A binder for this site has two chemical problems to solve: it must satisfy the backbone along an exposed β-strand, and cover a neighbouring hydrophobic face bordered by charged residues. The target is bacteriophage HK97-gp10, a tail-component family protein from Eubacteriales. Nothing here has been assayed; all structures and effects on binding are a model's predictions.

Target sequence: MEILGFANMMKTMYKASKSYDEATQTFLNRVGTDFLKKVKIKTPVDTGYLKRSWNMEQGHYRVTIGTNVEYAAAVEEGHRTRSGGFVEGKHMLKTTMEETESVIEEEFDNMLKILWK

Starting binder: QKEQLDIRAALIKLKGGMYLILFIRLNIDSNGLRFTLDIEPVEDEEEAEEVEERYRREEEEEEEEEQ

The predicted pose of the binder on its target:
């Protein structure tokens, strides 16, 4: 998969100061670590395995928080029991994302102040 | 277990004519849960609109597959 403007992005990155790269990395790291902390707190402790399974991967222009635990989606959205009952979802991912929107706005403003001060 | 992908984008104009696009992706499926945050520089508004339109098409295609 190619990102639009790859050649232009290479020129832009060369012209951008080290402060742009550092500010971008700091922004992604701060939002990512905050998300990881919050989503872990919201994850049920009944199965510590899922709570411990959250990981963070940070790339140059990307941060990903996730878990590969097979039953995580059922915990997030809810699931049926064998008896036909329903266990409501915990929504730890969605709730954390909603809380993260304000953190993203705040940290993005901080990044802009650094870049254009 | 239903696969979900939620893509949100924001375009931010910087001083000096550079733009940033911020993308948020949320994925819920049998492979687990993921939250992804991307930030990409673009040189002008036309390029930024093309990138945003690409992400909107991806979201629409996934909704159609779920039907």
């Amino acid at each position: 998969m190619e990102i639009l403007g790859f050649a232009n992005m290479m020129k832009t990155m060369y012209k951008a100061s080290k402060s742009y790269d550092e500010a971008t990395q700091t922004f992604l790291n701060r939002v990512g670590t905050d998300f990881l902390k919050k989503v872990k707190i919201k994850t049920p402790v009944d199965t510590g395995y899922l709570k411990r399974s959250w990981n963070m991967e940070q790339g140059h222009y990307r941060v990903t928080i996730g878990t590969n635990v097979e039953y995580a989606a059922a915990v997030e959205e809810g699931h049926r029991t064998r008896s036909g009952g329903f266990v409501e979802g915990k929504h730890m991912l969605k709730t954390t994302m909603e809380e993260t929107e304000s953190v993203i706005e705040e940290e993005f403003d901080n990044m802009l102040k650094i870049l254009w001060k | 277990q239903k696969e979900q992908l939620d893509i949100r984008a924001a375009l931010i104009k910087l001083k000096g004519g550079m733009y940033l696009i911020l993308f948020i992706r949320l994925n819920i499926d049998s492979n687990g849960l993921r939250f992804t945050l991307d930030i990409e520089p673009v040189e002008d508004e036309e390029e930024a609109e093309e990138v945003e339109e690409r992400y909107r098409r991806e979201e629409e295609e996934e909704e159609e597959e779920e039907q």

The binder, 67 residues long, lays three strands against the target, the third pairing with target Y61, V63, I65 and T67. Each design alters the incumbent, the best sequence so far.

E58M, in the binder's helix, leaves predicted binding essentially unchanged. Neither side chain keeps contact with the target, and the starting sequence remains the incumbent.

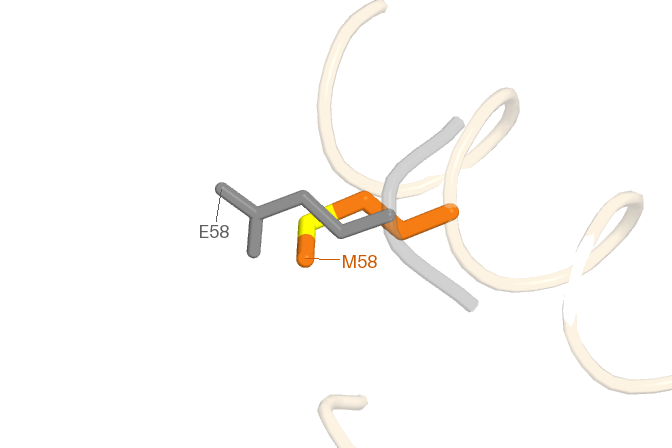
E58M, with the old binder overlaid on the new pose and no target residue nearby; in close-ups, old side chains are gray, new ones orange and target residues blue. Throughout, dashed lines are the polar contacts of just the one model drawn; the text follows the consensus of the predictions, so the two can differ.

Q4K with I24L is expected to help. In the binder's opening loop, lysine turns a hydrogen bond with target E77 into a salt bridge. On the second strand, leucine reaches target T100 and E101 as well as I104, which isoleucine already touched. Either charge pairing or broader packing could be responsible, and both substitutions are kept.

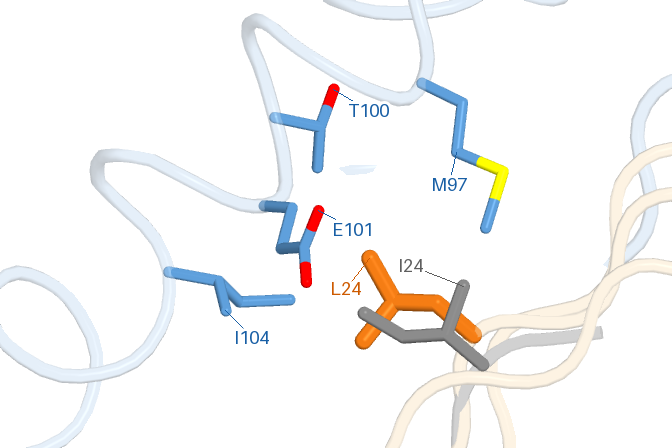
I24L beside target M97, T100, E101 and I104.

With K15P, L26R and L33M, the modelled interaction gets stronger. On the second strand, arginine preserves leucine's packing against target L93, K94 and M97 while adding salt bridges to E76 and E77, plausibly because it combines a nonpolar stem with a charged tip. The loop proline still touches target W116, and the third-strand methionine retains most of leucine's contacts around target W54. All three enter the incumbent.

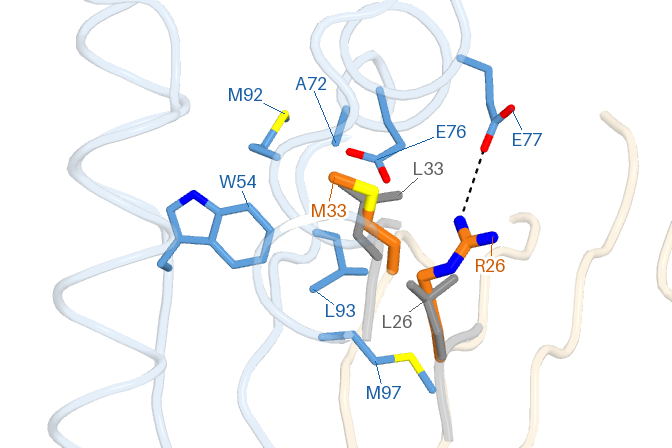
L33M and L26R among target W54, E76, E77, L93 and M97.

A10H, R25A and M33Y together come out behind in the prediction. Histidine on the first strand gains hydrogen bonds to target E101 and E105, and alanine removes a positive charge near target R62. Tyrosine, however, gives up packing on target W54, T67 and A72 while hydrogen-bonding to E76. That lost packing may outweigh the polar gains.

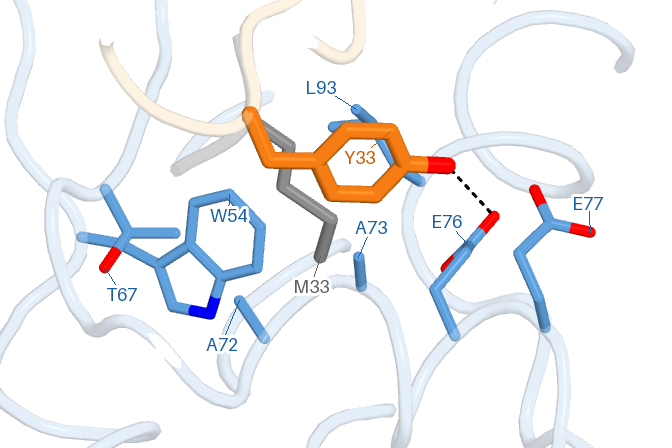
M33Y with target W54, T67, A72 and E76.

R25I alone makes no appreciable difference to predicted binding. This second-strand isoleucine only grazes target M97, and removing the like charge near target R62 brings no net benefit, so arginine stays.

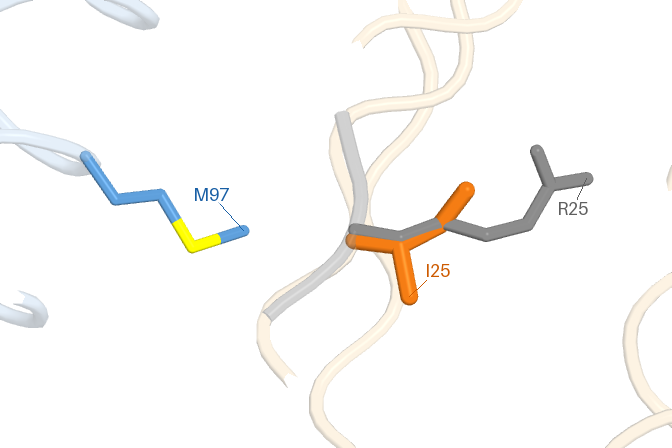
R25I near target M97.

R26E with F35M is predicted to impair binding severely. Glutamate cannot pair with target E76 and E77, may be repelled by them, and retains packing only on M97. Binder K4 also loses its salt bridge. The third-strand methionine preserves phenylalanine's contacts, which makes the charge reversal the likelier cause.

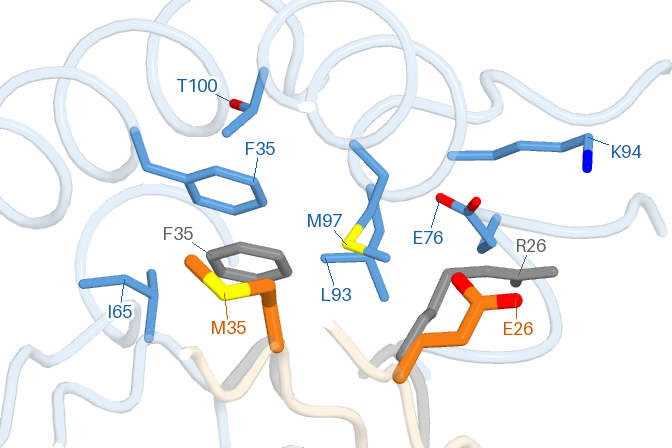
F35M and R26E with target F35, I65, E76 and M97.

R8K, L14D and M33I come out level in the prediction. On the first strand, lysine loses arginine's salt bridges to target E98 and E101, while aspartate gains a hydrogen bond to target Y20. Isoleucine covers much the same surface as methionine. Gains and losses may cancel, and none is carried forward.

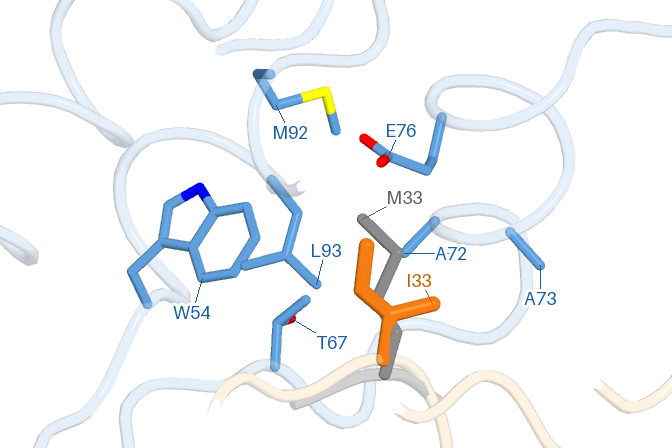
M33I against target W54, T67, A72, A73 and L93.

E40I is predicted to improve binding and joins the incumbent. Neither residue at this third-strand position touches the target steadily, so direct contacts do not explain the result. Isoleucine's β-branched side chain favors strand conformations and might steady the pairing edge.

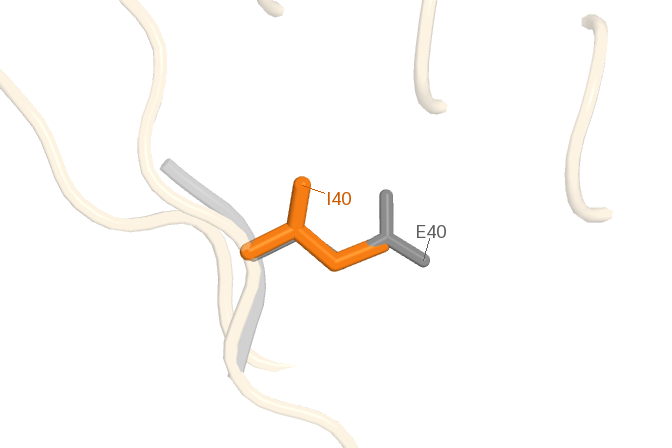
E40I, with no target residue close enough to draw.

R8Y, I28L and L37Y are expected to hurt considerably. Tyrosine at position 8 trades salt bridges for a hydrogen bond to target E105, and the second-strand leucine shifts from target A73 toward E76. At position 37, on the third strand, a large ring with a polar hydroxyl enters the hydrophobic patch of target L28, V31, V63 and I104. Crowding there is plausible, though the design does not isolate it.

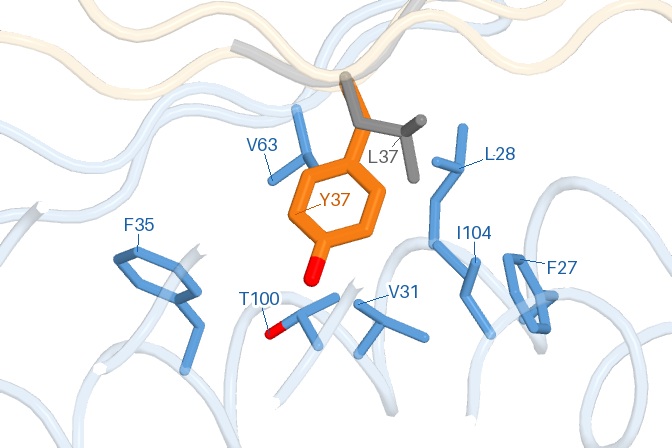
L37Y among target L28, V31, V63, T100 and I104.

After M33F and R34E, both on the third strand, the modelled interaction is about as strong as before. Phenylalanine keeps methionine's contacts and adds target A73 and M92, so an aromatic ring can fit here. Glutamate loses arginine's hydrogen bonds to target N68 and the T67 backbone, perhaps offsetting that gain. The incumbent stands.

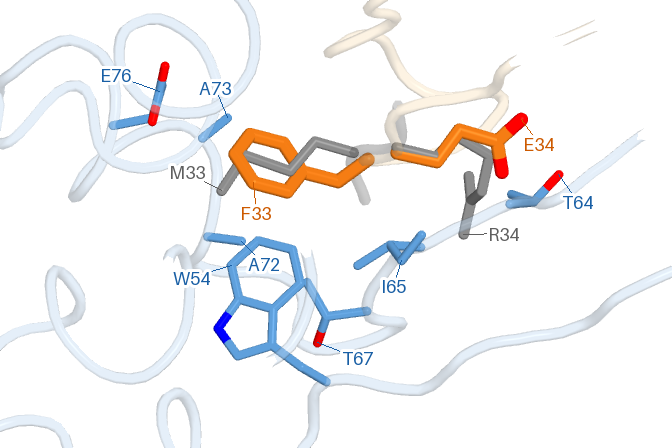
M33F and R34E with target W54, T64, T67 and A73.

E58M, applied to the present incumbent, comes out behind in the prediction. The helix position still makes no steady target contact. Binder R8 loses its salt bridge to target E98 and binder I39 its packing on target F27, but the link to this substitution is unclear.

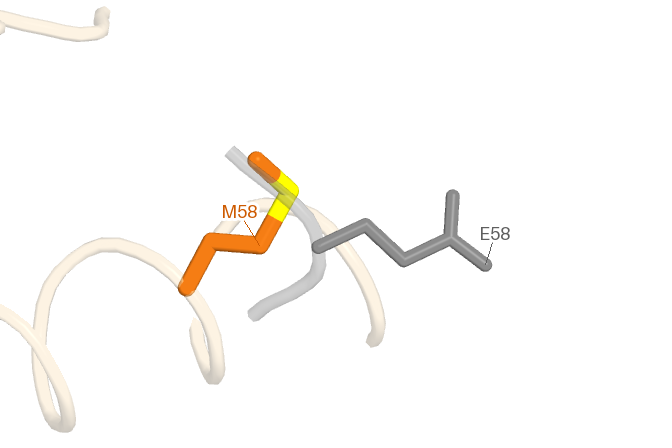
E58M, with the old binder overlaid on the new pose and no target residue nearby.

With F35Q and L37F, the modelled interaction gets much weaker. Glutamine places a polar amide against target F35 and M97, while the new phenylalanine leaves target L28 and reaches F35, I65 and T100. The backbone hydrogen bonds survive, but the binder shifts its pose, suggesting a poor side-chain fit.

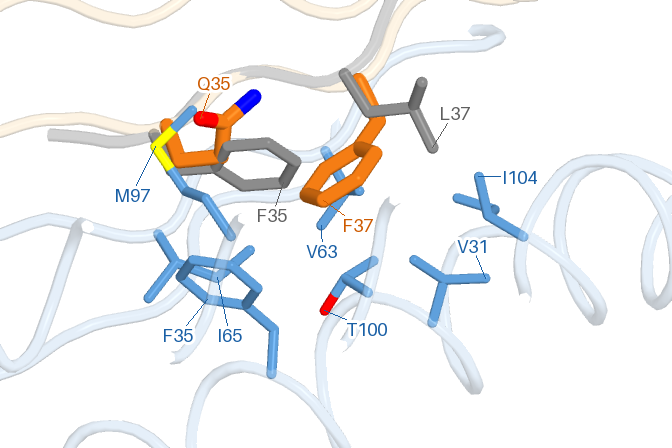
L37F and F35Q with target V31, F35, V63, I65 and M97.

R25W, R26F and L37F come out far behind in the prediction. Tryptophan only brushes the target, and phenylalanine at position 26 forfeits the salt bridges to target E76 and E77. The ring at position 37 keeps leucine's contacts and adds target F27, yet an aromatic residue there again accompanies a large loss. Touching more residues need not mean fitting better.

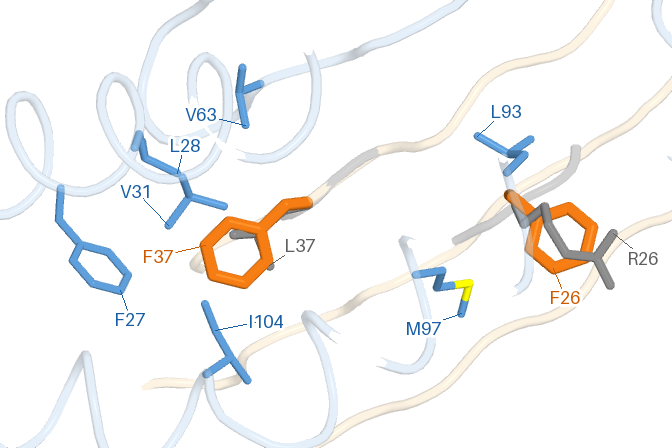
L37F and R26F with target F27, L28, V63, L93 and M97.

P15A with F35M has no clear effect on predicted binding, and neither is kept. The loop proline has little contact to lose in this pose, and methionine reproduces phenylalanine's packing on target F35 and M97. This tolerance points further toward R26E as the cause of the earlier loss. Binder R26 also loses its salt bridges here, so an acid at that position may cost more than their mere absence.

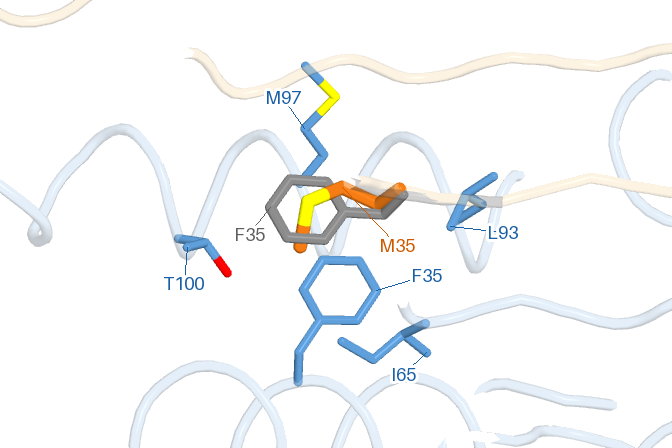
F35M against target F35, I65 and M97.

D38S is expected to hurt. Aspartate on the third strand packs against target R62 and forms a salt bridge with it, whereas neutral serine hardly reaches it. As the only substitution, it makes a good case for a negative charge here.

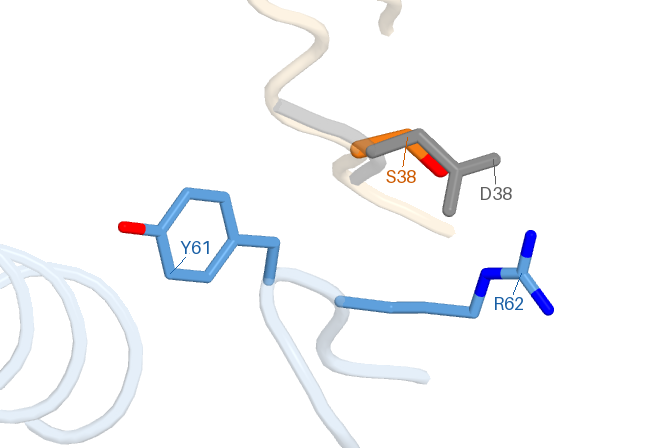
D38S beside target Y61 and R62.

L14D, L20F and L37V come out ahead in the prediction and are all kept. Aspartate hydrogen-bonds to target Y20, and phenylalanine on the second strand extends packing from target F108 to Y20 and L112. The smaller valine lets go of target V31 but holds L28, V63 and I104. Binder R26 loses its salt bridges, while binder I12 and P15 gain packing along the target helix. Better seating of the sheet is a possible explanation, with no single substitution isolated.

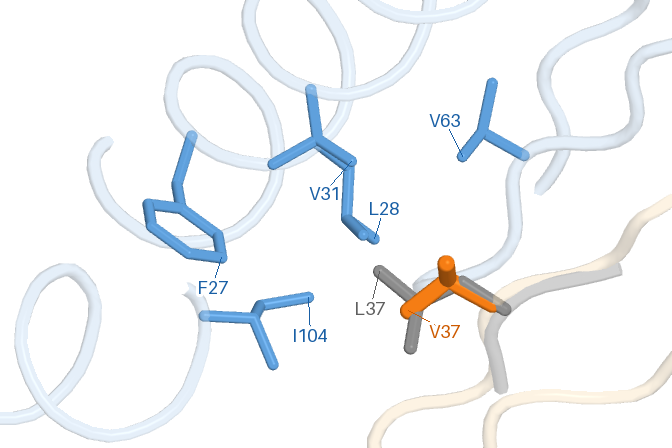
L37V among target F27, L28, V31, V63 and I104.

R34S, E43K and E58M are predicted to impair binding sharply. Serine loses arginine's packing on target T64 and G66, while the loop lysine and helix methionine make no steady target contact. These changes explain little of so large a loss, particularly as glutamate was tolerated at position 34 alongside M33F.

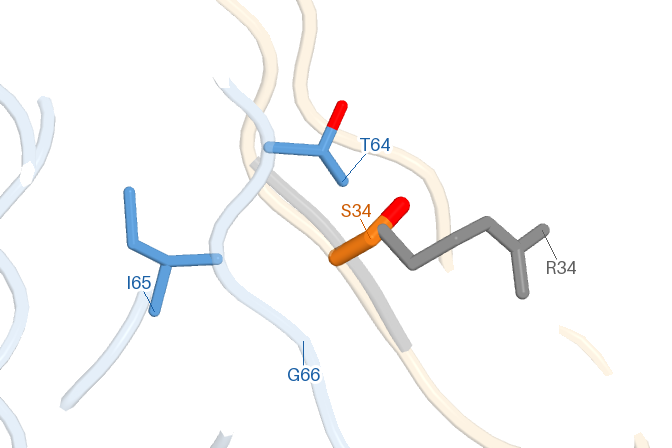
R34S near target T64, I65 and G66.

The best design is therefore the incumbent carrying Q4K, L14D, K15P, L20F, I24L, L26R, L33M, L37V and E40I. It comes out far ahead of the start in the prediction, with a confidently modelled interface.

Final binder: QKEKLDIRAALIKDPGGMYFILFLRRNIDSNGMRFTVDIIPVEDEEEAEEVEERYRREEEEEEEEEQ

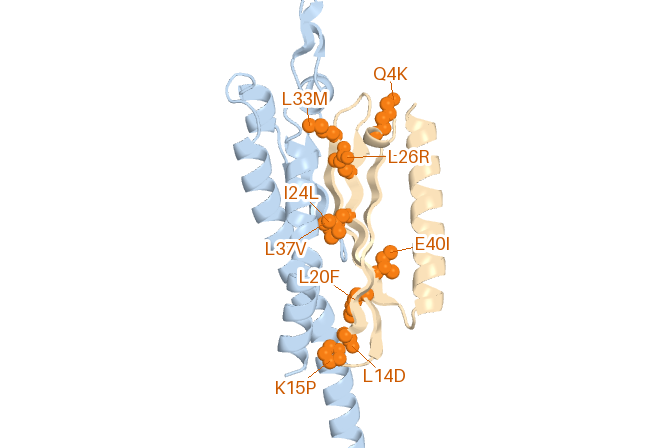
The final complex, with the target pale blue, the binder pale orange and side chains that differ from the start as orange spheres.

The predictions favor a binder whose positions 33, 35, 37 and 39 pair with the target's strand and present hydrophobic side chains. Position 33 accepts aliphatic residues or phenylalanine against target W54, and position 35 accepts phenylalanine or methionine. Position 37 appears to suit leucine or valine, while binder I39 covers target F27, L28 and F108. Binder I12, F20, L22 and L24 extend the nonpolar cover along the helix bearing target I104, F108 and L112.

At the margins, the predictions favor aspartate at binder position 38 facing target R62, and isoleucine over glutamate at position 40. The best design also retains binder R8 paired with target E101, and binder R26 packed on target L93, K94 and M97. The substitutions to avoid are serine at binder position 38 and, on evidence from combined changes, aromatic rings at 37, an acid at 26, tyrosine at 33 and glutamine at 35. Methionine at 58 never brings a predicted gain.